Engineer: The target is a DUF1659 domain-containing protein from Bacillaceae, possibly just one domain of it, and the binder is an antibody Fv.

Target: MAVMSNPYDTRLILVFYVGDDEDGNPIERSKTFSRVKPTATDEDLYQVAQALASLQTHLLVETERADRATLINIE

Starting design: VH: QVQLQESGPGLVAPSQSLSITCTVSGFSLTKHGVNWVRQPPGKGLEWLGMIYKSGTLYYNSALKSRLSISKDNSKSQVFLKMNSLHTDDTARYYCARRGLSGFAYWGQGTTVTVSS VL: DIVLTQSPASLSASVGETVTITCRASGNINNQLAWYQQKQGKSPQLLVYYASNLADGVPSRFSGSGSGTQYSLKINSLQPDDFGSYYCQHFLSFPLTFGGGTKLEIK

Backbone model:
Amino acid sequence: MAVMSNPYDTRLILVFYVGDDEDGNPIERSKTFSRVKPTATDEDLYQVAQALASLQTHLLVETERADRATLINIE
Amino acid sequence: QVQLQESGPGLVAPSQSLSITCTVSGFSLTKHGVNWVRQPPGKGLEWLGMIYKSGTLYYNSALKSRLSISKDNSKSQVFLKMNSLHTDDTARYYCARRGLSGFAYWGQGTTVTVSS
Amino acid sequence: DIVLTQSPASLSASVGETVTITCRASGNINNQLAWYQQKQGKSPQLLVYYASNLADGVPSRFSGSGSGTQYSLKINSLQPDDFGSYYCQHFLSFPLTFGGGTKLEIK
Repeated sequence: MAVMSNPYDTRLILVFYVGDDEDGNPIERSKTFSRVKPTATDEDLYQVAQALASLQTHLLVETERADRATLINIE
Repeated sequence: QVQLQESGPGLVAPSQSLSITCTVSGFSLTKHGVNWVRQPPGKGLEWLGMIYKSGTLYYNSALKSRLSISKDNSKSQVFLKMNSLHTDDTARYYCARRGLSGFAYWGQGTTVTVSS
Repeated sequence: DIVLTQSPASLSASVGETVTITCRASGNINNQLAWYQQKQGKSPQLLVYYASNLADGVPSRFSGSGSGTQYSLKINSLQPDDFGSYYCQHFLSFPLTFGGGTKLEIK
């Protein structure tokens, strides 16, 4: 049995701090960029996230990568 | 009421490691990040790093290779470790929490002297 | 990294005078700037957030202004309690750097 991972969906998720609620807890907002090439490196995605964050006023507090893959038997 | 309090070793020899604990109350480390700031005697404030509520870490670029920040959410404690100390690391060390768009909450700070 | 340059580095003034301290950023920080007051031997205290909003309990004789790369803190009618050091800090992106500080002394 030879099982391989076939990546098909990569998303870049930016989490911003946008203020505090009435109880003083932080409010976060996420922006998700889908259809990212699965071959994109983490370093390139991080640099893209920094560039996108520079186009708006809220502090970027998380940069996340979400990947999905099918597992297939190639034998 | 939001409070932060630093506890450190006071005097440390060069080349050794510094460990400081920030104990927080009035808020949860699962909901707020904590920042570290230092101030050498007679000099300005220097941001050292932050641990976000998720555990994500950010560090001062010049000090990153020597810094380690961690936390224990259940003990309400945040830890700063700095390796390979120099006399230039002599400073008052603060922990601070963001409120509004600034550091609204500060500990009293703890002085660390690096001397042989 | 964004560098914040404060001027002047030190300033002497008398009670009742009006003073202005400046903070220049090496790039546009989109009003993501705070001002702090630090009295000798004490922790910093937040004065101004988002360039121009006064923190709770800060007297109205303090005001922040500016945009882009140029920001100022103005203190009208100085009181004895206003002498100390002042710092700006930005919140655009990590690292969250401080300005070099301005020491305000009684003349």

Where is the site?

Analyst: It spans the target's strand residues Tyr17 to Asp20, Gly24 to Pro26, Glu28 and Leu59 to Glu62, plus loop residues Asp23, Gln56 and Thr57. Numbering is sequential along each chain, with H: for heavy, L: for light and no prefix for the target. Every structure and binding effect here is a computed prediction, not a measurement.

Engineer: The first step pairs H:Tyr52Ile in CDR-H2 with H:Arg98Pro in CDR-H3. What happens?

Analyst: Computed binding goes down sharply. H:Tyr52 normally hydrogen-bonds to Glu28 and lies against Val61 and Glu62, while H:Arg98 rests on Tyr17. Isoleucine lacks the hydroxyl and proline constrains the backbone, but the variant has no reliable pose, so the cause is uncertain.

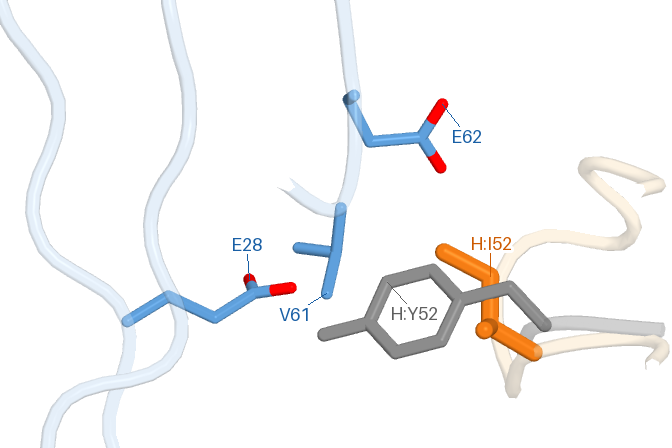
H:Tyr52Ile is overlaid on the earlier pose near Glu28, Val61 and Glu62, with the old side chain gray, the new one orange and target residues blue. In every panel, a dashed line is a polar contact in that particular model; the text goes by what most predictions agree on, which may be fewer bonds.

Engineer: What about H:Ser54Thr in CDR-H2, H:Arg98Met, and L:Leu92Phe in CDR-L3?

Analyst: This ranks far higher and becomes the incumbent, the best design so far. H:Thr54 keeps serine's hydrogen bond to Glu62 and adds packing there. H:Met98 covers Tyr17 without arginine's charge, and L:Phe92 only grazes Gln56 and Leu59. H:Tyr52 also shifts onto Tyr17 and Pro26. Closer nonpolar packing may explain the gain, but no single substitution can take the credit.

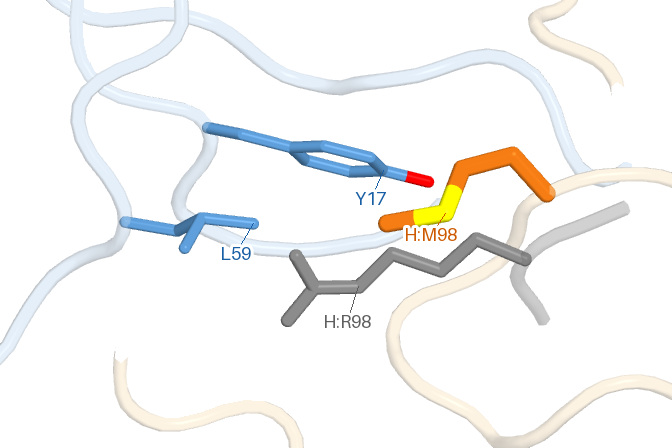
H:Arg98Met is shown with Tyr17 and Leu59.

Engineer: And H:Thr54Val, with H:Gly99Asp in CDR-H3 and L:Phe94Arg in CDR-L3?

Analyst: The calculation strongly disfavors them, and no dependable pose emerges. Judging from the incumbent, valine removes the hydroxyl that binds Glu62, aspartate brings negative charge near Asp20, and arginine puts a charge where a ring meets Leu59. Any of these could contribute.

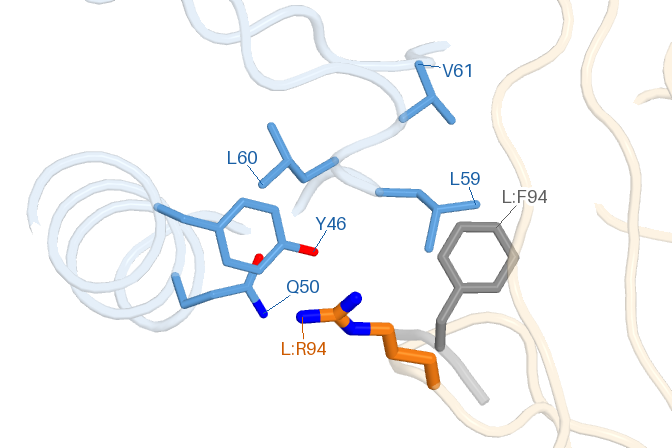
L:Phe94Arg is overlaid on the earlier pose beside Leu59, Leu60 and Val61.

Engineer: How do H:Thr56Arg in CDR-H2 and H:Ser101Arg in CDR-H3 fare?

Analyst: Predicted binding is weaker. H:Arg56 gives up threonine's hydrogen bond to Glu62 and reaches Tyr46 instead. H:Arg101 still hydrogen-bonds to Asp20, as serine does, but neither arginine forms a salt bridge. Packing on Gly24, Pro26 and Val61 also thins, so the long side chains may disturb the fit.

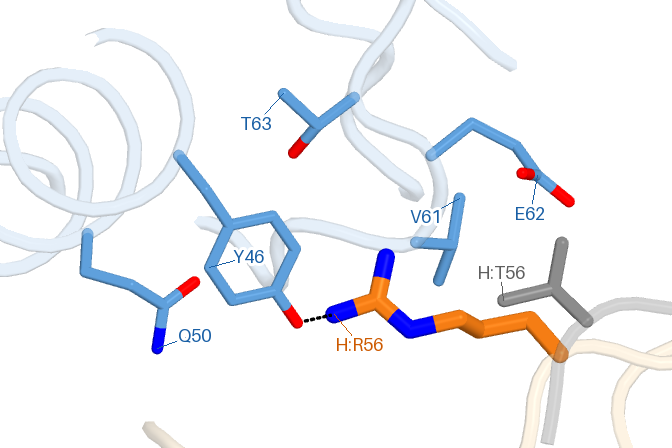
H:Thr56Arg is shown with Tyr46, Val61 and Glu62.

Engineer: What does H:Lys53Asn do on its own in CDR-H2?

Analyst: It ranks lower. Lysine forms a salt bridge with Glu28, which the shorter, neutral asparagine hardly reaches, and H:Tyr52 slips off Tyr17 and Pro26. The charge pair probably helps hold this loop in place.

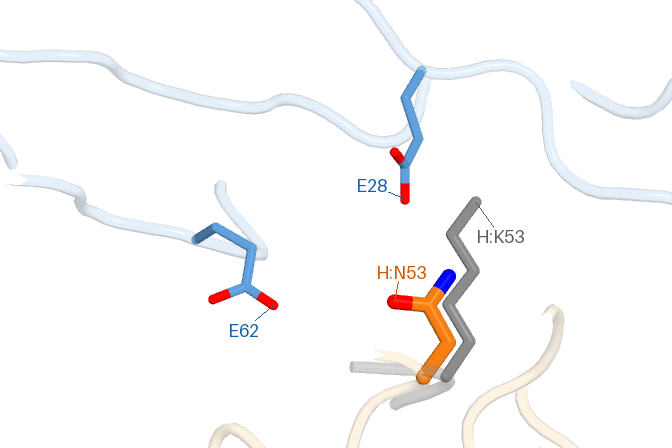
H:Lys53Asn is shown with Glu28 and Glu62.

Engineer: And H:His32Asn in CDR-H1?

Analyst: Computed binding goes up, making this the incumbent. Histidine lies against Gly24 and Asn25, hydrogen-bonding to the latter. Asparagine instead bonds to the Gly24 backbone and rests on Pro26, while H:Arg97 gains packing on Gly24 and L:Phe94 on Val61. A smaller side chain seems to fit this stretch better.

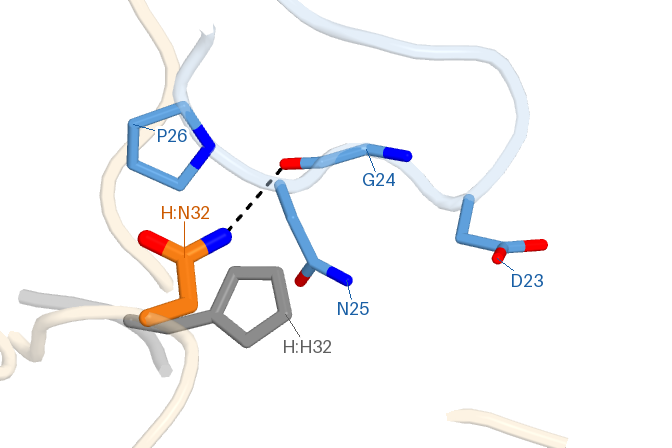
H:His32Asn is shown with Gly24, Asn25 and Pro26.

Engineer: What comes of H:Thr54Pro with L:Phe94Met?

Analyst: The variant is expected to be a much weaker binder. Proline still touches Glu62 but cannot donate threonine's hydrogen bond. Methionine reaches Leu59 alone, whereas the phenyl ring spans Leu59 and Val61. Either loss could matter.

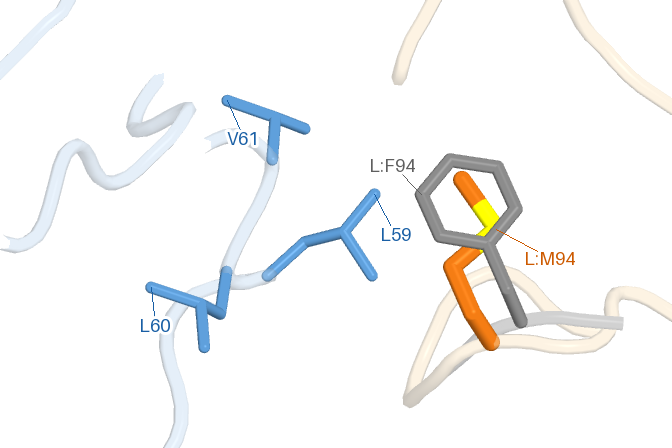
L:Phe94Met is shown with Leu59, Leu60 and Val61.

Engineer: Take H:Lys31Leu in CDR-H1, H:Arg97Lys in CDR-H3 and L:Phe94Gly together.

Analyst: They rank far lower. H:Leu31 settles against Asn25, which lysine only brushes, and H:Lys97 moves arginine's hydrogen bond from the Asp23 backbone to that of Gly24. Glycine leaves Leu59 and Val61 largely uncovered, and H:Ser101 loses its bonds to Asp20. The missing ring is a plausible cause, though it is not isolated.

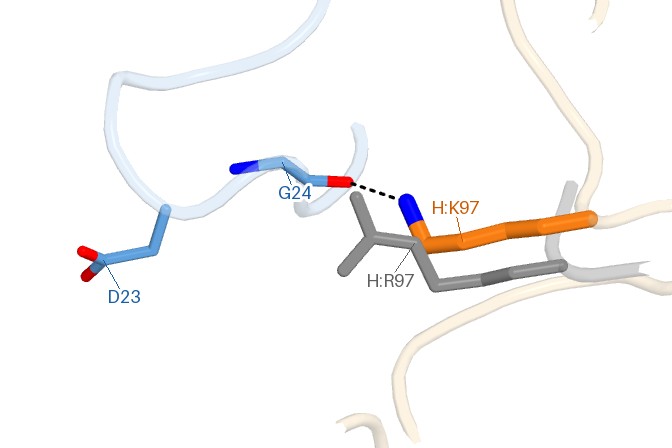
H:Arg97Lys is shown with Asp23 and Gly24.

Engineer: How about H:Thr56Ser, plus L:Asn30Phe in CDR-L1?

Analyst: Predicted binding is about the same, so the incumbent stays. Serine keeps the hydrogen bond to Glu62 without threonine's packing, and phenylalanine lies on Thr57 as asparagine does. The hydroxyl at H:56 appears to matter more than the methyl.

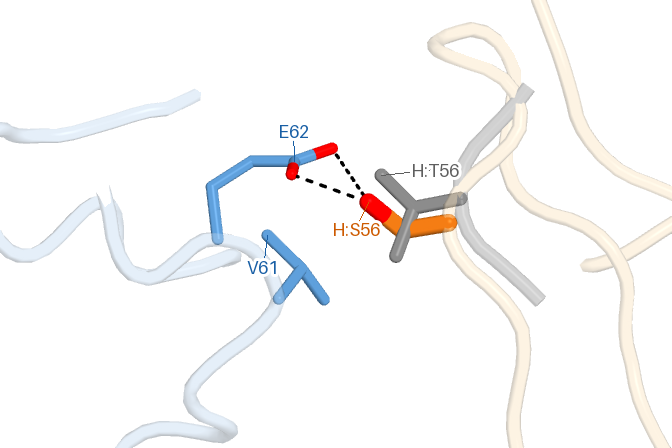
H:Thr56Ser is shown with Val61 and Glu62.

Engineer: And H:Lys31Leu with H:Asn32Thr?

Analyst: The pair ranks about level and is not kept. Leucine again meets Asn25, while threonine holds Pro26 but drops the bond to the Gly24 backbone. Either that bond is dispensable when the side chain stays small, or leucine compensates.

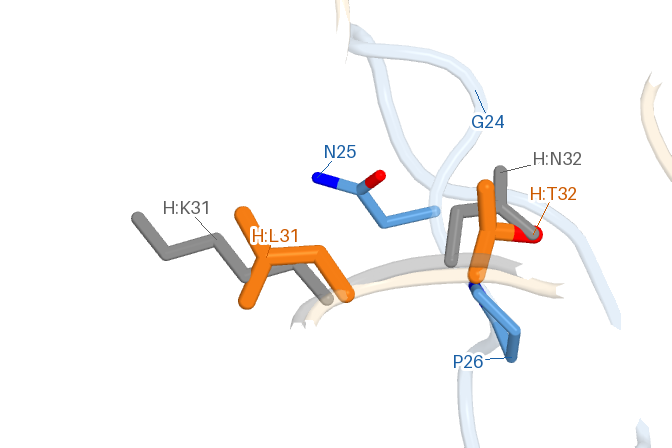
H:Asn32Thr and H:Lys31Leu are shown with Gly24, Asn25 and Pro26.

Engineer: What does L:Asn30Tyr do alone?

Analyst: Computed binding is essentially unchanged, and the incumbent stands. Both side chains lie against Thr57, and the larger ring finds no new partner, which suggests a tolerant position.

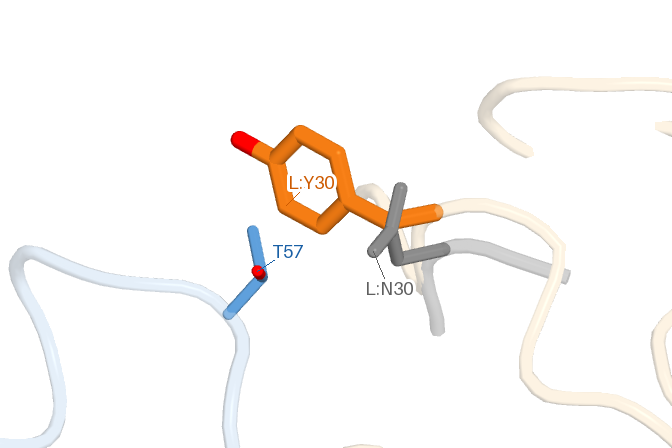
L:Asn30Tyr is shown with Thr57.

Engineer: And H:Gly99Tyr?

Analyst: The calculation has no clear preference, so this is not carried forward. Glycine scarcely meets Tyr17 and Asp20, whereas tyrosine lies against Asp20 and Gly24. However, H:Tyr52 loses Tyr17 and H:Tyr58 loses its packing on Val61, so gains and losses may cancel.

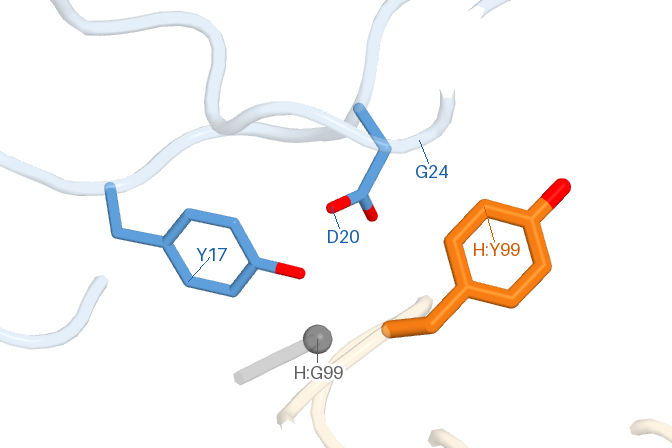
H:Gly99Tyr is shown with Tyr17, Asp20 and Gly24.

Engineer: What happens when H:Tyr58Phe in CDR-H2 joins L:Asn30Tyr?

Analyst: Predicted binding is stronger, and both enter the incumbent. L:Tyr30 still rests on Thr57 and makes little difference alone, which points to H:Phe58. That ring stays on Val61 but gives up tyrosine's hydrogen bond to its backbone, while H:Leu100 gains Gly19 and L:Leu96 gains Leu59. Removing the hydroxyl may let the neighboring nonpolar surfaces settle closer.

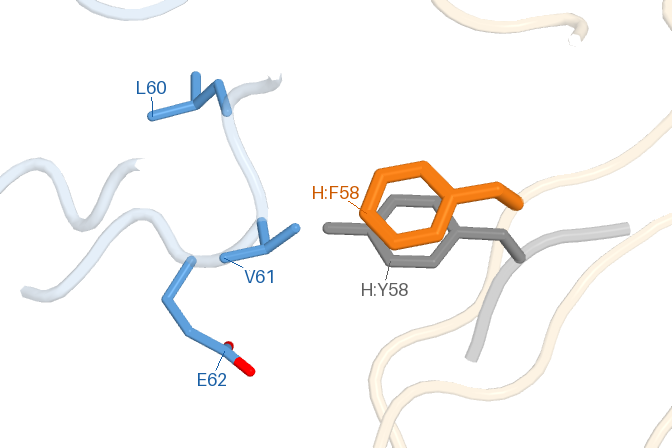
H:Tyr58Phe is shown with Leu60, Val61 and Glu62.

Engineer: How do H:Phe58Tyr, L:Phe92Leu and L:Phe94Pro compare?

Analyst: Computed binding goes down steeply. H:Tyr58 shifts from Val61 to Leu59 and bonds to the Leu60 backbone. L:Leu92 keeps phenylalanine's contact with Thr57, but L:Pro94 holds only Leu59 and lets go of Val61. H:Leu100 also loses Leu59, and H:Ser101 its bonds to Asp20. The hydrophobic cluster seems to rearrange, with no one substitution clearly responsible.

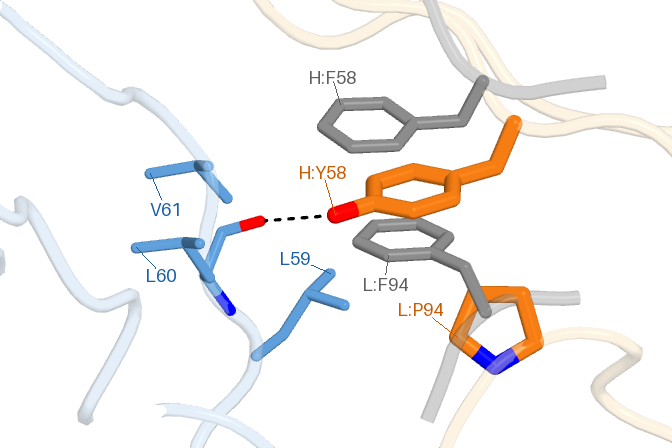
H:Phe58Tyr and L:Phe94Pro are shown with Leu59, Leu60 and Val61.

Engineer: What about H:Thr56Ile?

Analyst: It is disfavored by the calculation. Isoleucine touches Glu62 but cannot hydrogen-bond to it as threonine does, and the bond from H:Thr54 disappears too. Together with the serine and arginine variants, this suggests that the carboxylate prefers a small hydroxyl donor here.

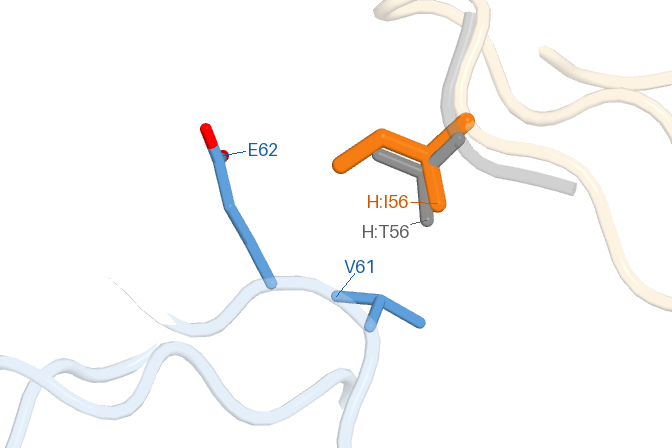
H:Thr56Ile is shown with Val61 and Glu62.

Engineer: And H:Tyr52Arg with L:Tyr30Arg?

Analyst: This is expected to be a far weaker binder. H:Arg52 forms salt bridges with Glu28 and Glu62 and bonds to the Val61 backbone, but abandons the ring's packing on Tyr17 and Pro26. L:Arg30 stays on Thr57. The new charge pairs apparently cannot replace the aromatic contact, although the light-chain substitution may share the blame.

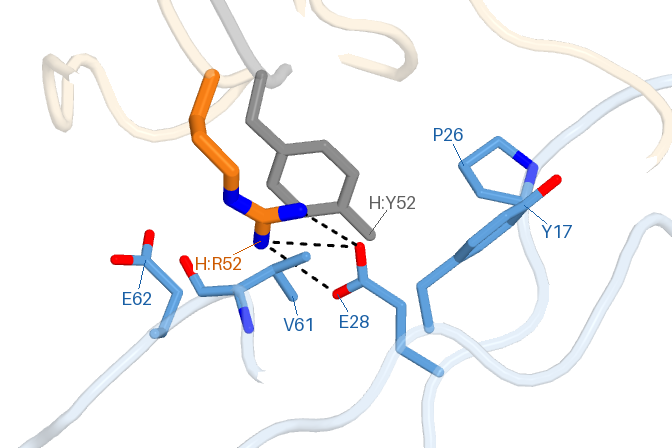
H:Tyr52Arg is shown with Tyr17, Pro26, Glu28, Val61 and Glu62.

Engineer: Which design is best overall?

Analyst: The one carrying H:His32Asn, H:Ser54Thr, H:Tyr58Phe, H:Arg98Met, L:Asn30Tyr and L:Leu92Phe. It ranks far higher than the start, with a confidently predicted interface.

Final design: VH: QVQLQESGPGLVAPSQSLSITCTVSGFSLTKNGVNWVRQPPGKGLEWLGMIYKTGTLFYNSALKSRLSISKDNSKSQVFLKMNSLHTDDTARYYCARMGLSGFAYWGQGTTVTVSS VL: DIVLTQSPASLSASVGETVTITCRASGNIYNQLAWYQQKQGKSPQLLVYYASNLADGVPSRFSGSGSGTQYSLKINSLQPDDFGSYYCQHFFSFPLTFGGGTKLEIK

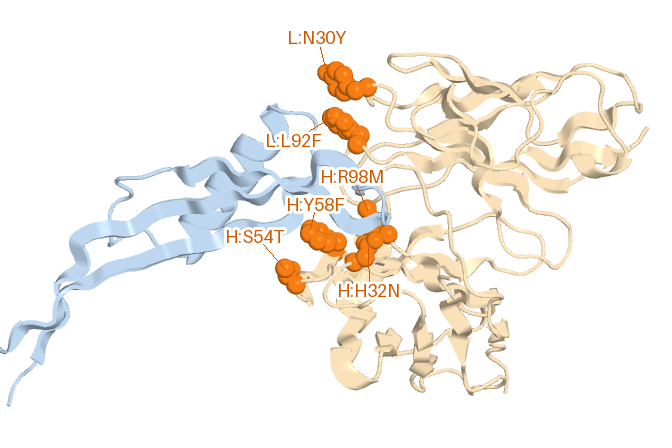
The final complex has the target in pale blue, the binder in pale orange and the side chains that differ from the start as orange spheres.

Engineer: So what does this target want from a binder?

Analyst: The predictions favor specific partners for its acidic residues: lysine at H:53 for Glu28, and small hydroxyl side chains at H:54 and H:56 for Glu62. In the best design, Asp20 is held by H:Ser101 and the backbone of H:Leu100.

Around Tyr17, Leu59 and Val61 they favor aromatic and nonpolar packing, supplied by H:Tyr52, H:Phe58, H:Met98, H:Leu100 and L:Phe94. A small polar residue suits H:32 beside Pro26, while L:30 and H:99 accept a ring with little effect.

They disfavor losing the H:53 charge or the H:56 hydroxyl, and arginines placed near the acidic residues bring no predicted gain. Every variant that replaces H:Tyr52 or L:Phe94, or introduces proline, ranks far lower. Those changes always come with others, so the evidence is indirect, but it favors keeping both rings and avoiding proline in these loops.